# Substitutions in a nanobody against a Streptomyces helix-turn-helix regulator

The target was a helix-turn-helix transcriptional regulator from Streptomyces.

Target sequence, possibly one domain of the protein: MTATVQPTLDGTISRNVRARRIARGWTQEEAGRYFGELTGAPWSNAVWSAAERQTRPRDWTATEIALLSRLFACQIGDLFQPETPIPTCPTCGQEVPR

Starting nanobody, numbered sequentially along the chain: QVQLVESGGGLVQAGGSLRLSCAASGNLSDINYAGWYRQTPGSQRELVATIFLLLGRFAGNTNYVDSVKGRFTISGDNAKNTVYLQMSSLKPEDTAVYYCNLEGFDLLSLSSDNYWGQGTQVTVSS

The predicted pose of the binder on its target:
């Protein structure tokens, strides 16, 4: 069986992470810094950027996934769904309380 | 558990200023966002401003809805576990009940949590 390009769970997480960073108005440098503080190990702009862009396969650890949920205040399962915009009021366009 | 107490609302003339305070009690270690929302009768609560927390401390990254940019400032005091909304150049359309919100993610239960205050009325007369 030959390997082909397939959507991966790690790739799905990376796309969701990018969407949520953008929705928060954060730069990649800021996101890497915040996440690095949560993980206890430095995450440079370049490391964060590579994780977001899927320029090569990236394996997210269980601990990292949980900390991403904390960083973005979302459910674990949200990170595994196809990219979803942050919920907003359809009439006014503002974020609604969850 | 986290409990929130808002204060600082009241009646003010257009062009005036108020400072809202939201004192939080309890463990804030899993809280990543604090914010102020406002609501008028018949409408959903709308976001006004947020401030980011990291490891239970205010980190200073802030966001505002466009209608308040340049007039309102959100800030936090780590020693008092208190978030503030400094409102200046107030307009009648800023009249609303203002709610403090803390949002976080509990690593033990793997679920997000939201905490709300009781609300404080701000009335801006023309």
């Amino acid at each position: 069986m030959t390997a082909t390009v397939q959507p991966t769970l790690d790739g799905t997480i990376s796309r969701n992470v990018r969407a949520r960073r953008i929705a928060r108005g954060w730069t990649q440098e800021e996101a890497g810094r915040y996440f690095g503080e949560l993980t206890g190990a430095p995450w440079s702009n370049a490391v964060w950027s590579a994780a977001e862009r899927q320029t090569r396969p990236r394996d997210w650890t269980a601990t990292e996934i949980a900390l991403l949920s904390r960083l973005f205040a979302c459910q674990i399962g949200d990170l595994f769904q196809p990219e979803t915009p942050i919920p907003t009021c359809p009439t006014c366009g503002q974020e609604v309380p969850r | 558990q986290v409990q929130l107490v808002e204060s600082g609302g009241g009646l003010v003339q257009a062009g005036g200023s108020l400072r809202l305070s939201c004192a939080a009690s309890g463990n804030l270690s899993d809280i990543n966002y604090a914010g102020w929302y406002r609501q008028t009768p018949g409408s959903q609560r709308e976001l006004v401003a947020t401030i980011f927390l990291l490891l239970g401390r205010f980190a200073g990254n802030t966001n505002y809805v466009d209608s308040v940019k340049g007039r309102f400032t959100i800030s936090g005091d780590n020693a008092k576990n208190t978030v503030y909304l400094q409102m200046s150049s107030l307009k009648p359309e800023d009249t609303a009940v203002y709610y403090c919100n803390l949002e976080g993610f509990d690593l033990l239960s793997l679920s997000s949590d939201n905490y709300w205050g009781q609300g404080t009325q701000v009335t801006v007369s023309s």

Every structure and outcome described here came from computation, and no binding was measured.

1. Phe105Leu, in CDR3, was predicted to bind worse than the starting design. The phenylalanine had lain against the target's Ser69, Arg70, Cys74 and Ile76, where a helix ends and the chain runs on through a loop. With leucine, the nanobody could not be placed reliably on the target. Leucine is also hydrophobic, but it probably lacked the broad, flat face needed to cover this patch. The starting sequence remained the working design.

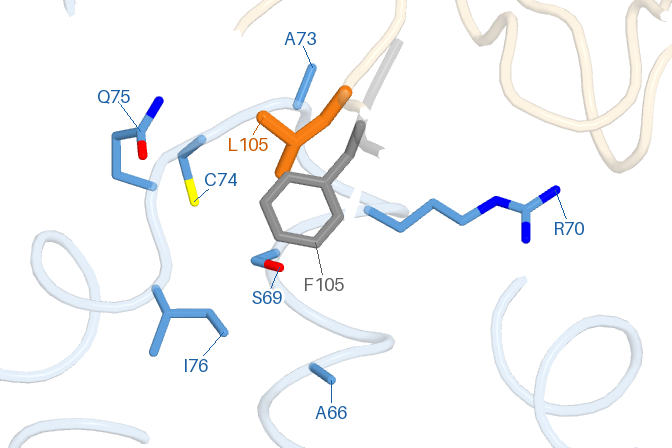
Phe105Leu beside target Ser69, Arg70, Cys74 and Ile76, with the old side chain in gray, the new one in orange and target residues in blue. Throughout, dashed lines are the polar contacts of just the one model drawn; some don't hold up in repeat predictions, and the text doesn't count them.

2. Leu55Trp + Leu107Trp came out behind in the prediction. Leu55, in CDR2, had touched target Leu38, while Leu107, in CDR3, had rested on the helix carrying target Ala66, Leu67 and Arg70. The mutant gave no dependable model of the complex. A bulky indole may have been too much for either site, but the two substitutions were not tested separately. Both were dropped.

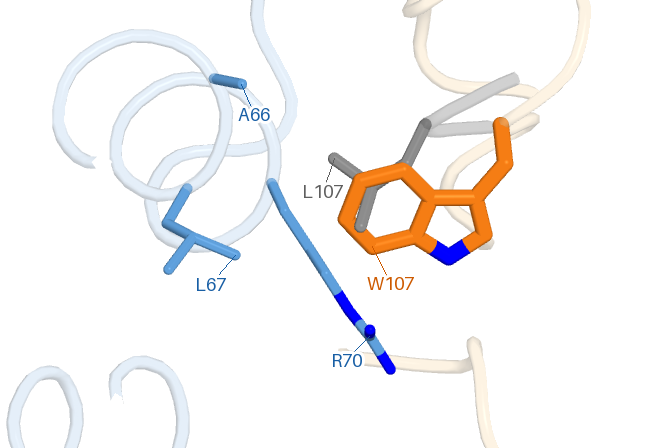
Leu107Trp with target Ala66, Leu67 and Arg70.

3. Ser112Ala, in CDR3, was predicted to bind better and became the working design. The serine had only grazed target Gln75, whereas the alanine settled against it and formed a hydrogen bond through its backbone. In CDR1, binder Tyr33 also picked up a contact with target Phe72. A methyl group cannot itself hydrogen-bond, so losing the hydroxyl may simply have let the main chain approach the target's loop more closely in this design.

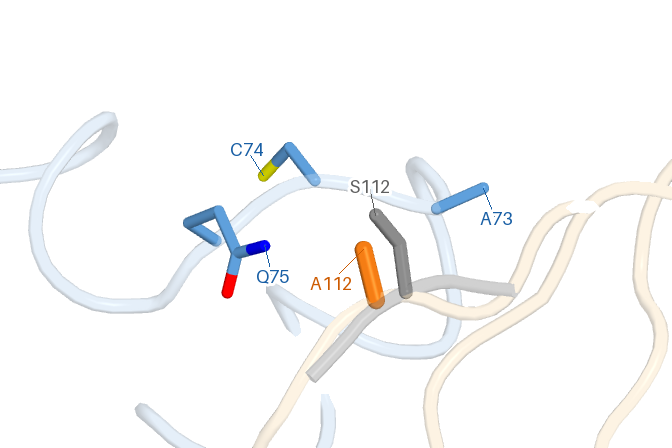
Ser112Ala next to target Ala73, Cys74 and Gln75.

4. Arg57Lys, in CDR2, ranked about level with the working design. The arginine had made only glancing contact with target Glu37, and the lysine held no persistent contact at all. Despite the opposite charges, no salt bridge had formed there, so exchanging one basic residue for another seemed to put little at stake. Arg57 was kept.

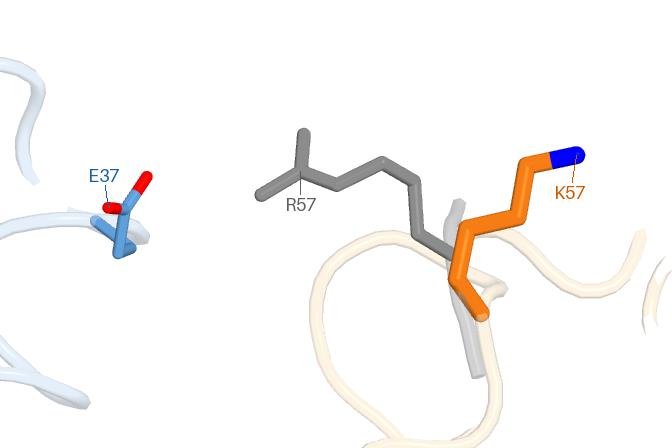
Arg57Lys near target Glu37.

5. Leu55Ile made no appreciable difference to the prediction. In the working design, the leucine lay across target Glu37 and Leu38, neighbours in a helix. Isoleucine kept the contact with Glu37 but lost Leu38. Rearranging the branches of an equally sized hydrocarbon side chain was evidently tolerated, which suggested that the site did not demand an exact shape. Leucine stayed.

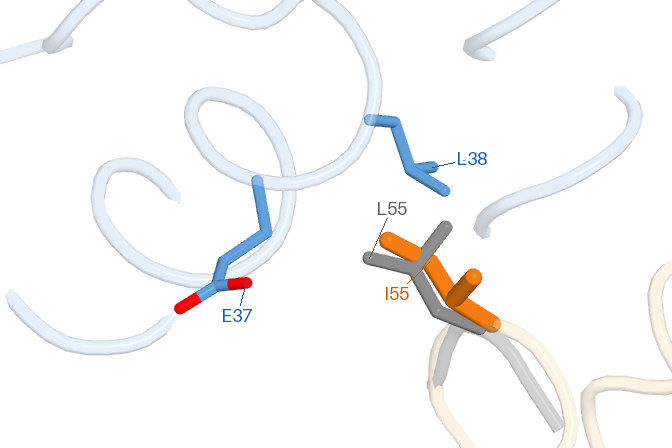
Leu55Ile alongside target Glu37 and Leu38.

6. Phe105Thr ranked far lower and was discarded. At this stage the phenylalanine covered target Ser69, Arg70 and Ile76, and its backbone hydrogen-bonded to Arg70. The threonine mutant had no well-defined binding position. Small, polar and branched close to the main chain, threonine could replace little of the ring's surface. Together with the leucine mutant, this pointed to a need for a large side chain here, probably an aromatic one.

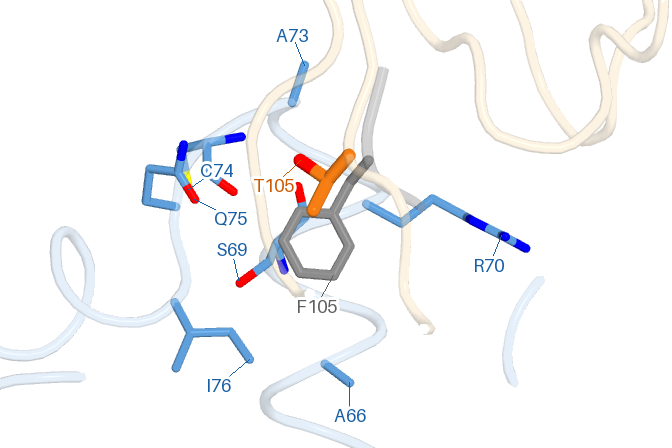
Phe105Thr laid onto the earlier design's pose, with target Ser69, Arg70, Cys74 and Ile76.

7. Phe52Lys, in CDR2, was expected to hurt binding badly. Phe52 had nestled among the target's Trp26, Tyr34 and Leu71, an aromatic and aliphatic cluster well suited to a phenyl ring. With lysine, the prediction no longer settled on a trustworthy complex. The likely cost was both the loss of ring packing and the introduction of a charge into largely nonpolar surroundings. The phenylalanine was retained.

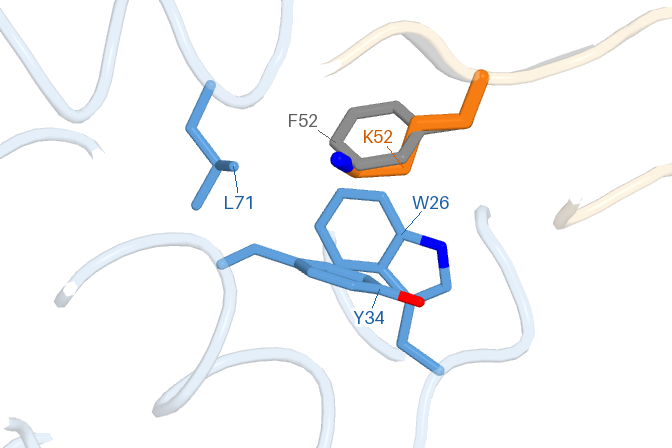
Phe52Lys superimposed on the earlier design's pose, among target Trp26, Tyr34 and Leu71.

8. Leu55Phe came out ahead in the prediction and was carried forward. The leucine had touched target Glu37 and Leu38, while the ring was seen mainly against Leu38. Elsewhere, the backbone of binder Ser29 gained a hydrogen bond to target Arg70, binder Ala59 met target Tyr34, and binder Asn61 hydrogen-bonded to target Glu30. Against that, the hydrogen bonds from binder Tyr33 to target Arg24 and from the binder Phe105 backbone to target Arg70 disappeared. The local contacts alone did not explain the gain, although a ring leaning on the target's leucine may have seated the whole nanobody a little differently.

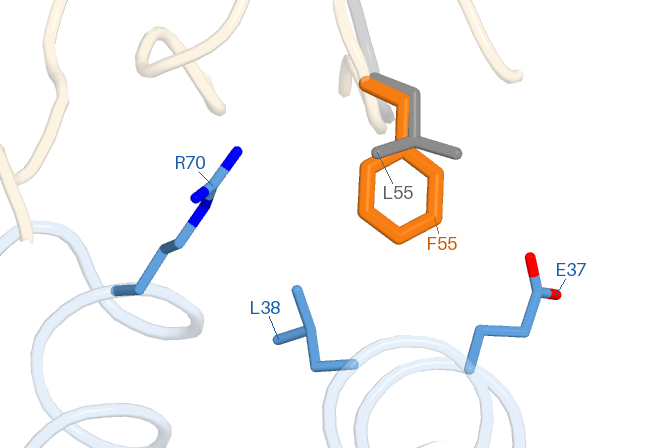
Leu55Phe with target Glu37, Leu38 and Arg70, the old binder laid onto the new pose.

9. Glu103Met, in CDR3, fell far behind in the prediction. The glutamate had formed a salt bridge with target Arg24 and touched target Pro97. Methionine instead met target Ala73, Pro90 and Thr91, and the nanobody shifted. New hydrogen bonds linked binder Asn32 to target Arg70 and binder Tyr37 to target Thr91, but binder Phe55, Ala59 and Leu107 lost their respective contacts with target Leu38, Tyr34 and Arg70. The charge pair had probably held the nanobody in register, something a neutral side chain could not do. Glu103 stayed.

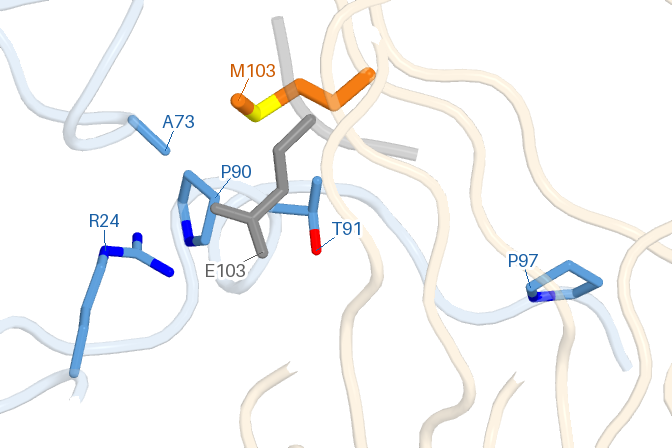
Glu103Met with target Arg24, Ala73, Pro90, Thr91 and Pro97.

10. Phe52Tyr + Gly104Leu was predicted to bind much worse. Phe52 had occupied the cluster of target Trp26, Tyr34 and Leu71, and Gly104, in CDR3, had just brushed target Ala73. No convincing complex emerged for the mutant. The added hydroxyl might have been hard to accommodate in the cluster, or leucine might have crowded the loop between the binder's Glu103 and Phe105. The effects could not be separated, and neither substitution was kept.

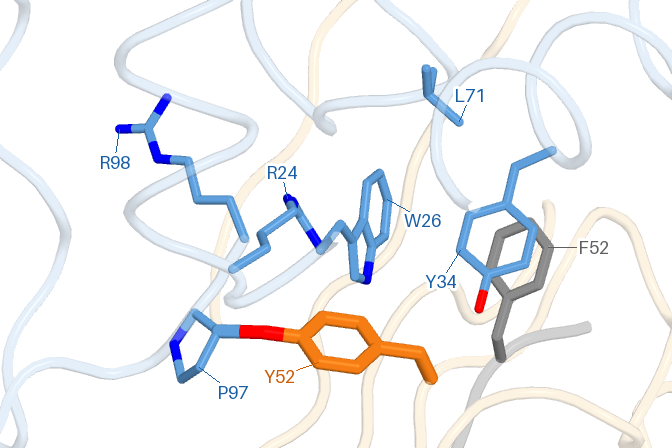
Phe52Tyr with target Arg24, Trp26, Tyr34 and Leu71.

11. Asn32Arg + Leu110Asn ranked far below the working design and was set aside. Asn32, in CDR1, had sat against target Arg70, and Leu110, in CDR3, against target Ile76. The mutant's placement was too uncertain for new contacts to be read. One substitution would have brought a long, positive side chain up to another arginine, and the other a polar amide up to a hydrocarbon surface. Either mismatch could have been responsible.

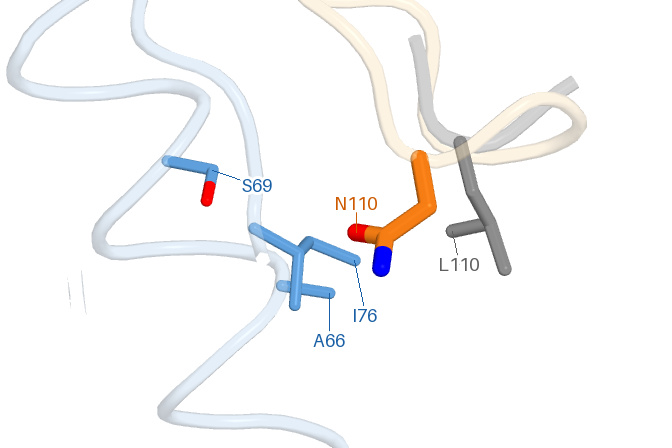
Leu110Asn overlaid on the earlier design's pose, near target Ala66, Ser69 and Ile76.

12. Tyr33Val, in CDR1, came out far behind in the prediction. The tyrosine had reached target Arg24, Trp26, Leu71, Phe72 and Ala73, and had hydrogen-bonded to the backbone of Leu71. Valine managed only a faint contact with Arg24, and binder Ala59 also came away from target Tyr34. Tyrosine apparently tied separate stretches of the target chain together, combining ring packing with a polar anchor, and valine was too short to stand in. The working design kept Tyr33.

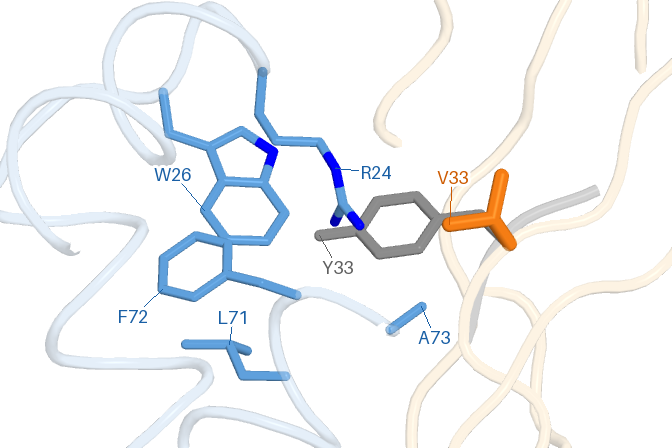
Tyr33Val surrounded by target Arg24, Trp26, Leu71, Phe72 and Ala73.

13. Asn32Ser + Leu108Asp was predicted to bind much better and became the working design. Where the asparagine had merely rested against target Arg70, serine hydrogen-bonded to that residue's backbone. The binder Phe105 backbone regained its hydrogen bond to Arg70, while that of binder Ser29 lost its own. Position 108, in CDR3, had no lasting target contact as either leucine or aspartate. The short hydroxyl side chain offered the more visible explanation, but aspartate could have acted through loop conformation or overall charge, so the gain belonged to the pair.

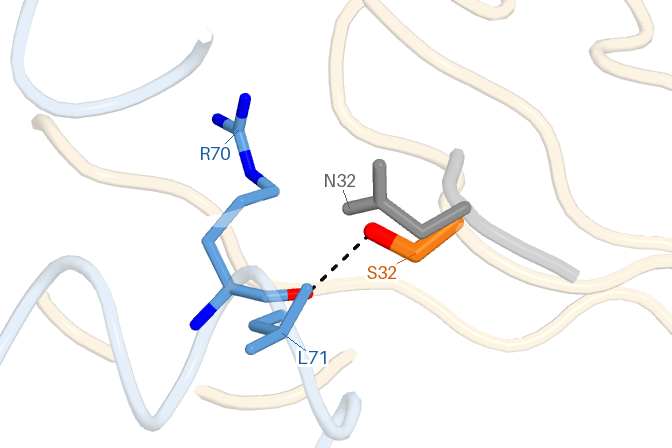
Asn32Ser beside target Arg70 and Leu71.

14. Ala112Ser, which restored the original residue, left the ranking essentially unchanged. Alanine had lain against target Cys74 and Gln75, with its backbone hydrogen bond to Gln75, whereas serine only skimmed both. Binder Asn63 also lost a hydrogen bond to the backbone of target Ala23. The contacts did not explain why these losses cost so little. Alanine's earlier advantage may have depended on the rest of the interface, which had since changed. Ala112 was kept.

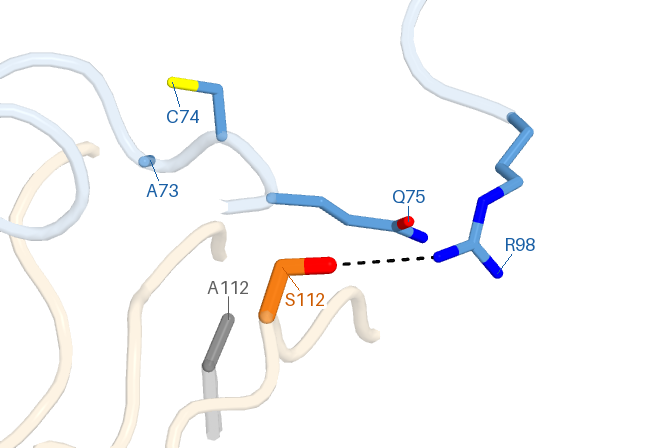
Ala112Ser near target Ala73, Cys74 and Gln75.

15. Phe55Tyr was expected neither to help nor to hurt. In the working design, the phenylalanine touched both target Glu37 and Leu38. Tyrosine kept the Leu38 contact and hydrogen-bonded to the backbone of Glu37. The hydroxyl thus found a partner, but that bond may only have replaced one it would otherwise make with water. Phe55 stayed.

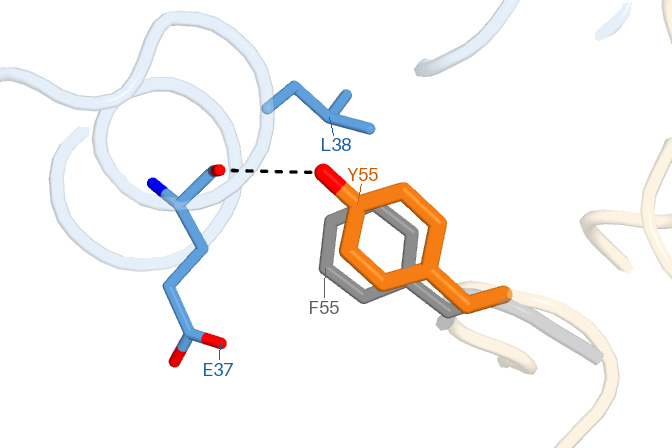
Phe55Tyr against target Glu37 and Leu38.

16. Leu110Phe ranked about the same as the working design. Leucine had touched target Ile76, while the ring met target Ala66 instead, and the binder Ser29 backbone recovered its hydrogen bond to target Arg70. This looked like an exchange of one small hydrophobic contact for another, with no net predicted benefit. The substitution was not adopted.

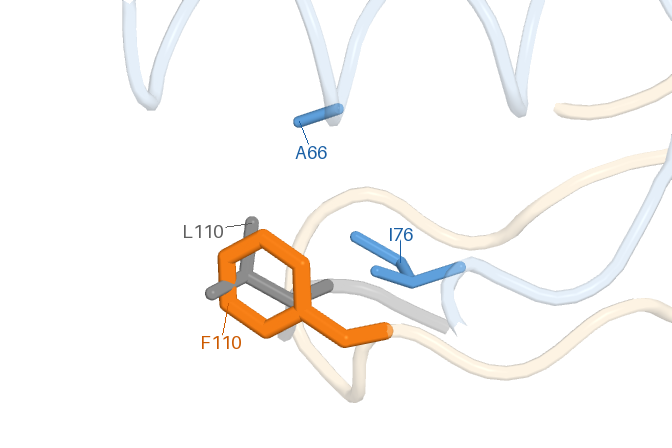
Leu110Phe with target Ala66 and Ile76.

The best design overall was mutant 13, which carried Asn32Ser + Leu55Phe + Leu108Asp + Ser112Ala relative to the start. It ranked far higher than the starting nanobody, and its interface was modelled with confidence.

Final sequence: QVQLVESGGGLVQAGGSLRLSCAASGNLSDISYAGWYRQTPGSQRELVATIFLLFGRFAGNTNYVDSVKGRFTISGDNAKNTVYLQMSSLKPEDTAVYYCNLEGFDLDSLSADNYWGQGTQVTVSS

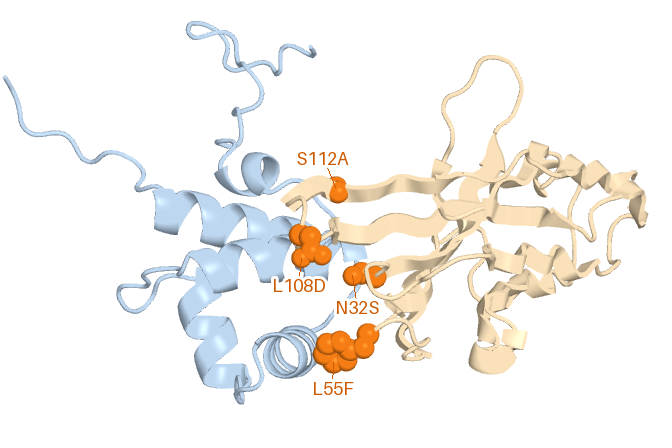
The whole final complex, with the target in pale blue, the binder in pale orange and the side chains that differ from the start as orange spheres.

For this target, the predictions favored a core of aromatic binder residues supported by a salt bridge. Tyr33 filled the space between target Arg24, Trp26 and Leu71 to Ala73. Phe52 sat among target Trp26, Tyr34 and Leu71, and Phe105 covered target Ser69, Arg70 and Ile76. Binder Glu103 supplied the negative charge opposite target Arg24. Smaller side chains at 33 or 105, lysine at 52 and loss of the acid at 103 were all predicted to weaken binding, making these the clearest changes to avoid.

Around that core, the predictions favored phenylalanine or tyrosine at binder position 55, against target Leu38, and a small residue at 112, where alanine's edge over serine depended on the background. Ser32, bonded to the target Arg70 backbone, was favored in company with Asp108. Position 110 accepted leucine or phenylalanine, and 57 either arginine or lysine. Binder Leu54, Leu107, Asn61 and Asn63 also lined the modelled interface but were never changed alone. The pairs Leu55Trp + Leu107Trp, Phe52Tyr + Gly104Leu and Asn32Arg + Leu110Asn were disfavored, though no individual substitution within them could be blamed.